Nanobody swaps at the surface of an archaeal methyltransferase

The nanobody covers a mostly helical patch on an archaeal class I SAM-dependent methyltransferase. One stretch of the patch mixes charged side chains with leucines, and another carries two phenylalanines between aspartates as a helix gives way to a loop. All structures and outcomes here come from computed predictions, not measurements.

Target sequence: MDYDIIFNSYNSLHEEEQLKKLDLISAFLKVNKSDKLLDIGSGTGISTDFFDCFSVGIDPSFNMLRLSKGYRINAFAESLPFKDNSFDIILALTSIHNFNNVDLAIEEIKRISKTNSKIVITLLKKSPKFSSIKKKLLSNFKFKTLEEERDVIFYKI

Starting nanobody: QVQLQESGGGLVQAGGSLRLSCAASGRTGLLPNYGWFRQAPGKEREFVAAVWWYSGNTYNADSVKGRFTISRDNAKNTVSLQMNSLKPEDTAVYYCAAGRRNKLTEDGYDYWGQGTQVTVSS

Modelled complex:
């Protein structure tokens, strides 16, 4: 079995799915060049690099980060290596169901977010953790939602 | 590999209309941003309009607002530019472009068509 071929095929399908979500998100998420964006679970960097502003990607996977460019940090969402009130925009696309501790990750997101920050988190509908994570998201943020093919998009703008 | 082919250019009287079309072929699923640019003789290429393929959201340059409408047709895999109330200053080569990023400058687009000439006579 050729692991490089399988890995590349998986990445291409995942990238198309991410770009579709990002296209939909761009209809309501307006970004200024002066904004600072954090992408949690950045993977190969498609979502990190999509918007025209300064951006930082966080992912616990060295293999995913090696495929991306720009500012990338190997870290877990539960312990973000940033000061309080650092980011104008927080993205987490199809990543929150993989976090080890969603409650801690939410507290970190709150800590590093500026006042009036924009937050967009998408949650895979078929995740076994969907209902529990949805409850945690809605109890911690006043999110609006938009359903798309694979995910529910939670957003506060 | 993505290829873009423009059509619909030509000569038109001031006040008239034209509809440009851009046919996209190849691996287009990685390209949500489709735009039209134009370049008049002796001038730099400038942004005209863009459409986001999945959301359908559009943007127009100020110089063409109210006169030009960009649209896409998912079934035909095409992007169109309806140009109404044409003026001599709209005379240019019009280019279709496609890209991966939410960026409306030239460097936000990865693929470009060959261009189609639009000439507006007074």
């Amino acid at each position: 079995m050729d692991y490089d071929i399988i890995f590349n095929s998986y990445n291409s399908l995942h990238e198309e799915e991410q770009l579709k979500k990002l296209d939909l998100i761009s209809a309501f998420l307006k970004v200024n060049k002066s904004d600072k964006l954090l992408d949690i679970g950045s993977g190969t960097g498609i979502s990190t690099d999509f918007f025209d502003c300064f951006s930082v990607g966080i992912d616990p996977s060295f293999n995913m980060l090696r495929l991306s460019k720009g500012y990338r940090i190997n870290a877990f969402a539960e312990s973000l290596p940033f000061k309080d009130n650092s980011f104008d925009i927080i993205l987490a696309l199809t990543s929150i169901h993989n976090f080890n501790n969603v409650d801690l990750a939410i507290e970190e997101i709150k800590r590093i977010s500026k006042t009036n920050s924009k937050i967009v988190i998408t949650l895979l509908k078929k995740s076994p953790k969907f209902s529990s994570i949805k409850k945690k998201l809605l109890s911690n943020f006043k999110f609006k939602t938009l359903e798309e093919e694979r995910d529910v998009i939670f957003y506060k703008i | 590999q993505v290829q873009l082919q423009e059509s619909g250019g030509g000569l038109v009287q001031a006040g008239g209309s034209l509809r440009l079309s851009c046919a996209a072929s190849g691996r287009t699923g990685l390209l949500p941003n489709y735009g039209w640019f134009r370049q008049a003789p002796g001038k730099e290429r400038e942004f005209v309009a863009a459409v986001w393929w999945y959301s359908g959201n559009t943007y127009n340059a100020d110089s063409v607002k109210g006169r030009f409408t960009i649209s896409r047709d998912n079934a035909k895999n095409t992007v169109s530019l309806q140009m109404n109330s044409l003026k001599p200053e709209d005379t240019a080569v019009y280019y279709c472009a496609a890209g991966r990023r939410n960026k409306l400058t030239e460097d936000g687009y990865d693929y470009w068509g060959q261009g189609t000439q639009v000439t507006v006579s007074s």

Numbering runs sequentially along each chain, not by an antibody scheme. Each design is made from and compared with the parent, the best design so far.

Binder Asn102, in CDR3, lies against target Phe50 and Phe51 and shares a backbone hydrogen bond with Phe50. What's the likely effect of N102L? A large predicted loss in binding, so the parent stays. The variant cannot be placed reliably on the target. Leucine might seem suited to phenylalanines, but asparagine may help shape the loop for that backbone bond.

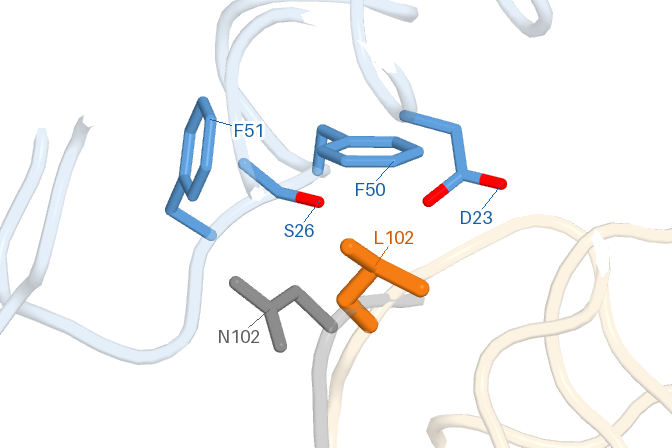
N102L is shown with the old side chain gray, the new one orange, and target Asp23, Ser26, Phe50 and Phe51 blue. Only one of the repeated predictions is pictured each time, with dashes for its possible hydrogen bonds; the text goes by what most predictions agree on, which may be fewer bonds.

Binder Pro32, in CDR1, rests against target Asp23. If the binder carried P32R, would its predicted binding get stronger? No, it would weaken sharply. No dependable arrangement emerges. Arginine could pair with aspartate in principle, but is probably too long for this space.

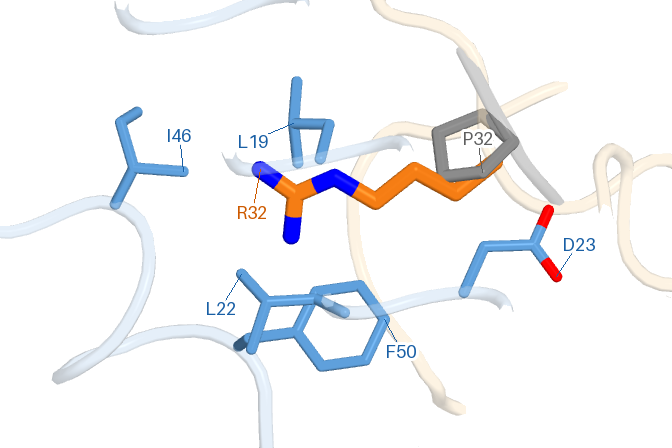
P32R is overlaid on the parent's pose, near target Leu19, Asp23 and Phe50.

Binder Trp53, in CDR2, hydrogen-bonds through its backbone to target Asp23. Is the W53F variant a poorer binder than the parent? No, it is predicted to be about equivalent, and the parent is kept. Phe53 only grazes that aspartate, and the larger tryptophan ring seems dispensable.

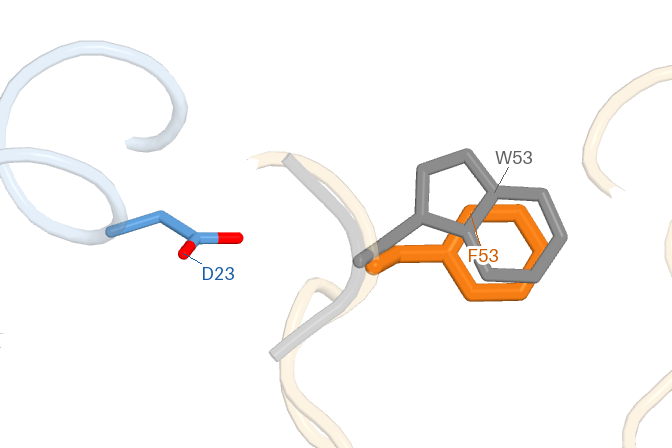
W53F appears beside target Asp23.

Binder Tyr54, in CDR2, leans on target Lys20 and Asp23, with a backbone hydrogen bond to the latter. Is the Y54Q variant predicted to be the better binder here? No, predicted worse. Gln54 keeps those contacts and also reaches target Leu24, so the contacts alone do not explain the loss.

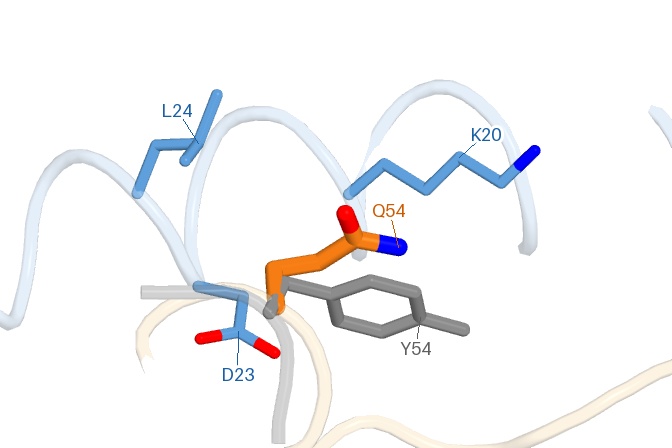
Y54Q is drawn with target Lys20, Asp23 and Leu24.

The parent thus retains Tyr54 against target Lys20 and Asp23. What's the binding verdict on Y54N? Unfavorable: much weaker predicted binding. The binder's placement becomes uncertain, perhaps because a small amide cannot replace a broad ring.

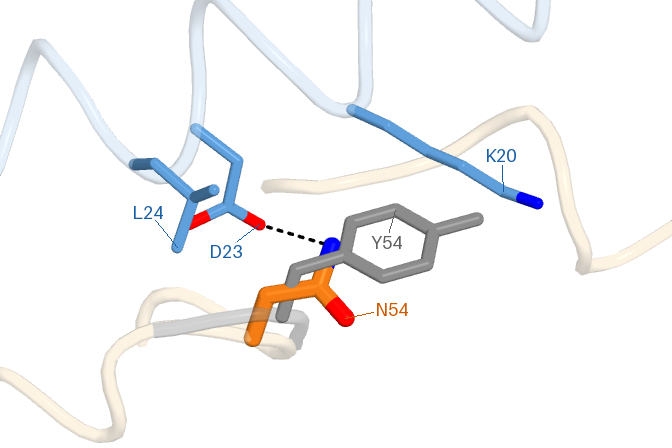
Y54N is shown near target Lys20, Asp23 and Leu24.

Y54K puts a positive charge in place of the same ring, beside target Lys20 and Asp23. Is this binder expected to be weaker or stronger? Far weaker. The modelled complex is unreliable. Any attraction to the aspartate may be outweighed by losing the ring and approaching the target's lysine.

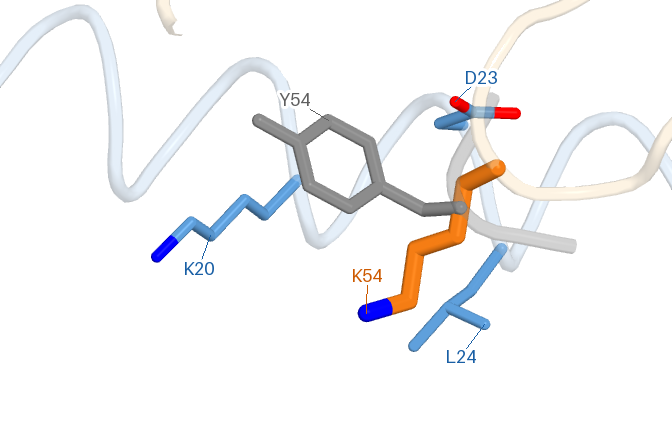
Y54K appears with target Lys20, Asp23 and Leu24.

Binder Ser55, in CDR2, hydrogen-bonds to target Asp23 through both backbone and side chain, and touches target Leu24. What's the likely effect of S55T? A predicted loss in binding. Thr55 touches Asp23 and keeps the side-chain bond, but its backbone bond and Leu24 contact disappear, as does binder Trp53's backbone bond to Asp23. The added methyl group probably nudges the loop out of position.

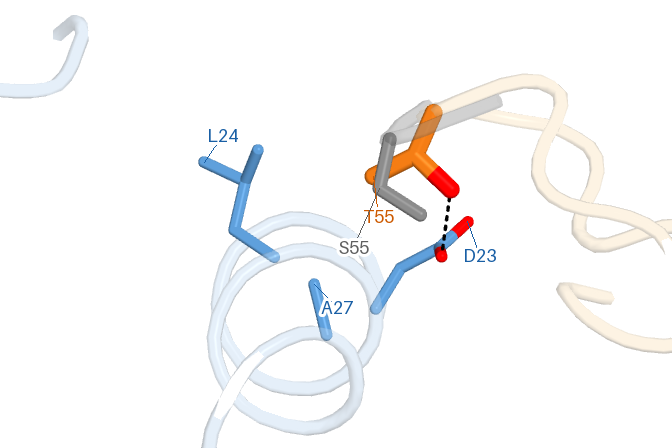
S55T is drawn beside target Asp23, Leu24 and Ala27.

Binder Arg100, in CDR3, forms a salt bridge with target Glu15. If the binder carried R100K, would its binding get stronger? No, predicted binding would stay about the same, so the swap is not kept. Lys100 lies against the glutamate and preserves the bridge, suggesting that either positive side chain serves.

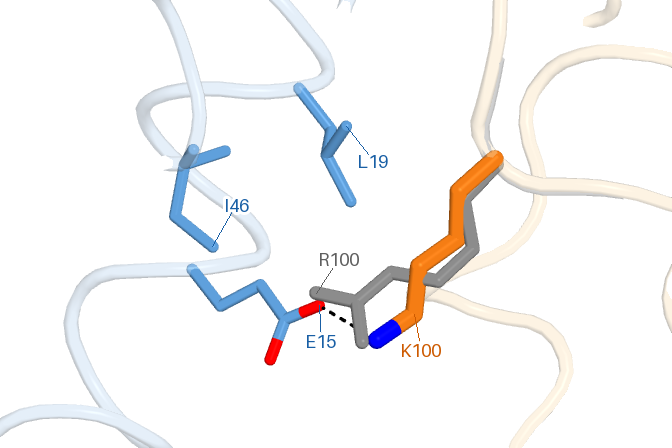
R100K is shown with target Glu15, Leu19 and Ile46.

Y54I replaces the binder's ring next to target Lys20 and Asp23 with a branched hydrocarbon. Is this variant a poorer binder than the parent? Yes, it is predicted to be far poorer. No trustworthy placement is found, which suggests that hydrophobicity alone cannot stand in for tyrosine.

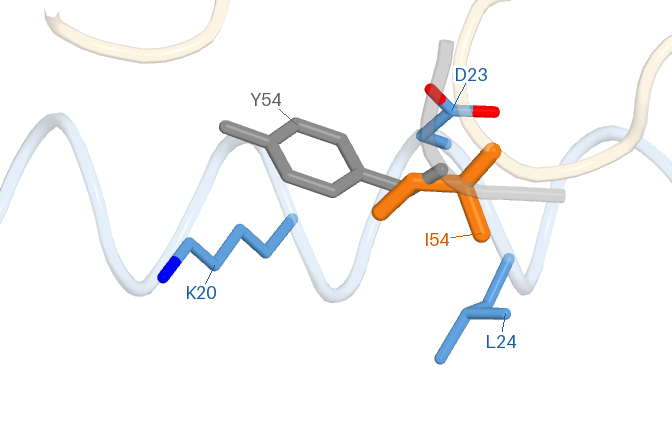
Y54I appears near target Lys20, Asp23 and Leu24.

Binder Gly29, in CDR1, just brushes target Glu16. Is the G29R variant predicted to be the better binder? No, predicted comparable, and glycine stays. Arg29 meets Glu16 in a salt bridge, while binder Asn102 gains a hydrogen bond to target Ser26. The cost of shedding water and ordering a long side chain may cancel these gains.

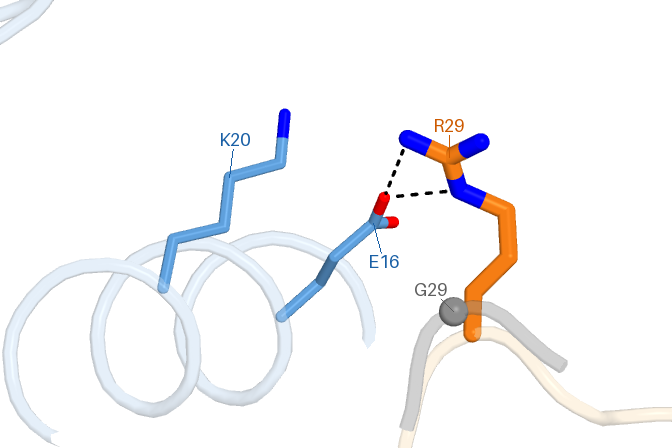
G29R is drawn with target Glu16 and Lys20.

Y54R trades the binder's tyrosine, lying against target Lys20 and Asp23, for a side chain with a flat, charged tip. What's the binding verdict? Unfavorable: computed binding is much weaker. The binder has no well-defined position. As with lysine, ring loss and charge repulsion may both contribute.

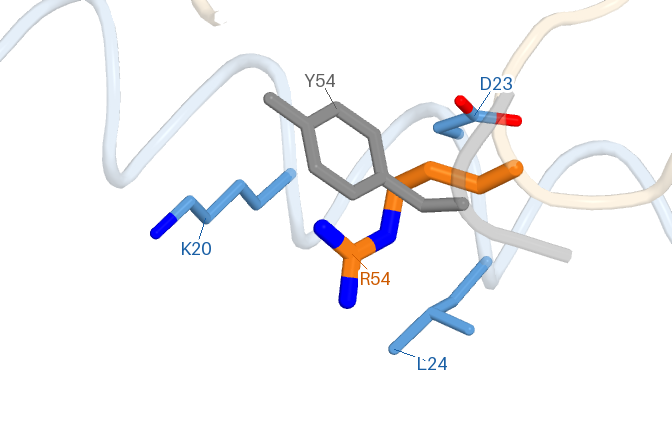
Y54R is shown beside target Lys20, Asp23 and Leu24.

Y54S leaves a small hydroxyl side chain where the binder's ring meets target Lys20 and Asp23. Weaker or stronger? Weaker, by prediction. Ser54 keeps the backbone bond to Asp23 and adds a side-chain bond, but loses Lys20, and binder Ser55 gives up its own side-chain bond to Asp23. The serines may compete, although the missing ring is what all these position 54 swaps share.

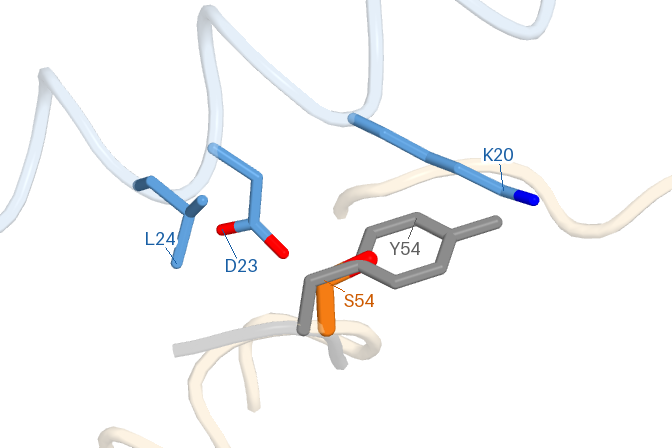
Y54S appears alongside target Lys20, Asp23 and Leu24.

Binder Pro32 still contacts target Asp23. What's the likely effect of P32V? A predicted gain in binding, and this design becomes the parent. Val32 touches target Leu19 and Phe50 as well as Asp23, although binder Arg100 loses its salt bridge to target Glu15. A compact hydrophobic side chain seems to suit these nonpolar neighbors where arginine does not.

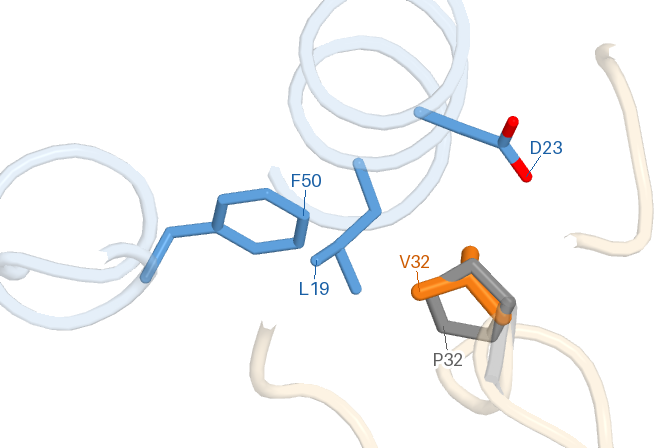
P32V is drawn with target Leu19, Asp23 and Phe50.

In the new parent, Asn102 still touches target Phe50 and Phe51 and makes its backbone bond. If this binder carried N102L, would its predicted binding get stronger? No, it would weaken greatly, so asparagine stays. The placement is again uncertain, suggesting that binder Val32 cannot make up for whatever asparagine provides.

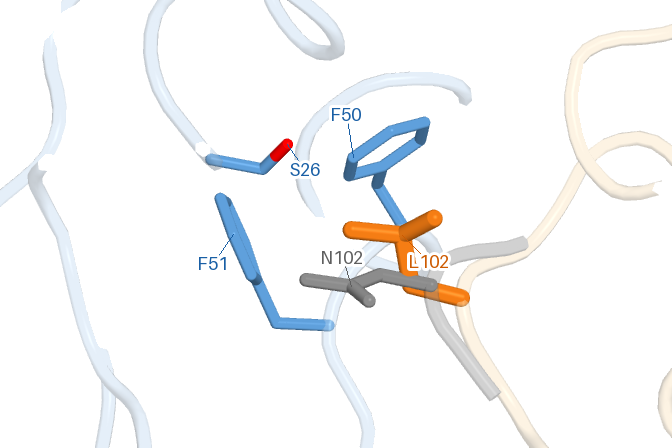
N102L is shown near target Ser26, Phe50 and Phe51.

Binder Trp52, in CDR2, sits against target Asp23 and Phe50. Is the W52F variant a poorer binder than the parent? No, it is predicted to be a better one, and the swap is kept. Phe52 retains only the Asp23 contact, so the contacts do not explain the gain. The smaller ring may relieve crowding.

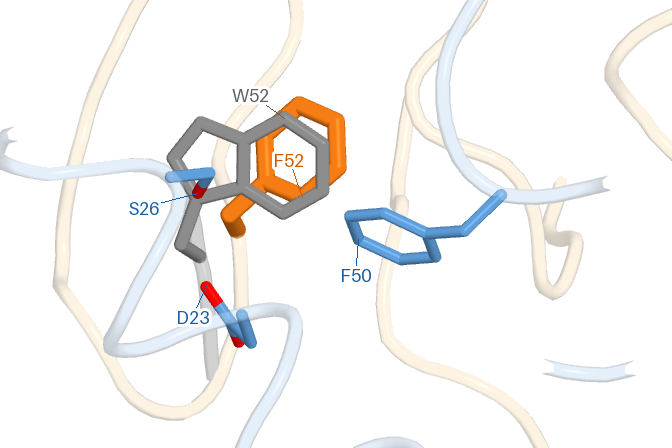
W52F appears with target Asp23, Ser26 and Phe50.

The best design overall is P32V+W52F. It has a confidently modelled interface and is predicted to bind far better than the starting nanobody.

Final sequence: QVQLQESGGGLVQAGGSLRLSCAASGRTGLLVNYGWFRQAPGKEREFVAAVFWYSGNTYNADSVKGRFTISRDNAKNTVSLQMNSLKPEDTAVYYCAAGRRNKLTEDGYDYWGQGTQVTVSS

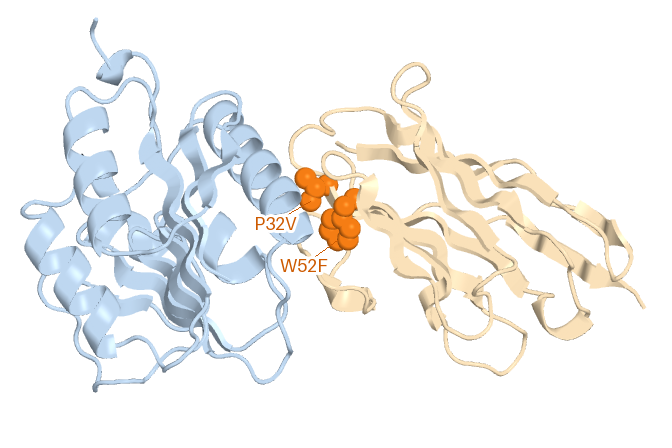
The whole final complex shows the target in pale blue and the binder in pale orange, with the P32V+W52F side chains as orange spheres.

The predictions favor a binder that surrounds target Asp23 with hydrogen bonds, from the backbone of binder positions 53 to 55 and the hydroxyl of Ser55. On the binder, they prefer tyrosine at 54 to every replacement tried, though none of those is aromatic. They also favor phenylalanine at 52, accept either tryptophan or phenylalanine at 53, and reward a compact valine at 32 that reaches target Leu19 and Phe50.

Binder Asn102 holds CDR3 against target Phe50 and Phe51. Binder Leu30 covers target Glu15, Glu16 and Leu19, binder Arg101 bonds to the backbone of target Asp49, and binder Lys103 pairs with target Asp52, but no swap tests these three positions.

The predictions argue against giving the binder arginine at 32, a nonaromatic residue at 54, threonine at 55 or leucine at 102. Salt bridges from binder positions 29 and 100 appear to matter less than a close fit around target Asp23 and Phe50.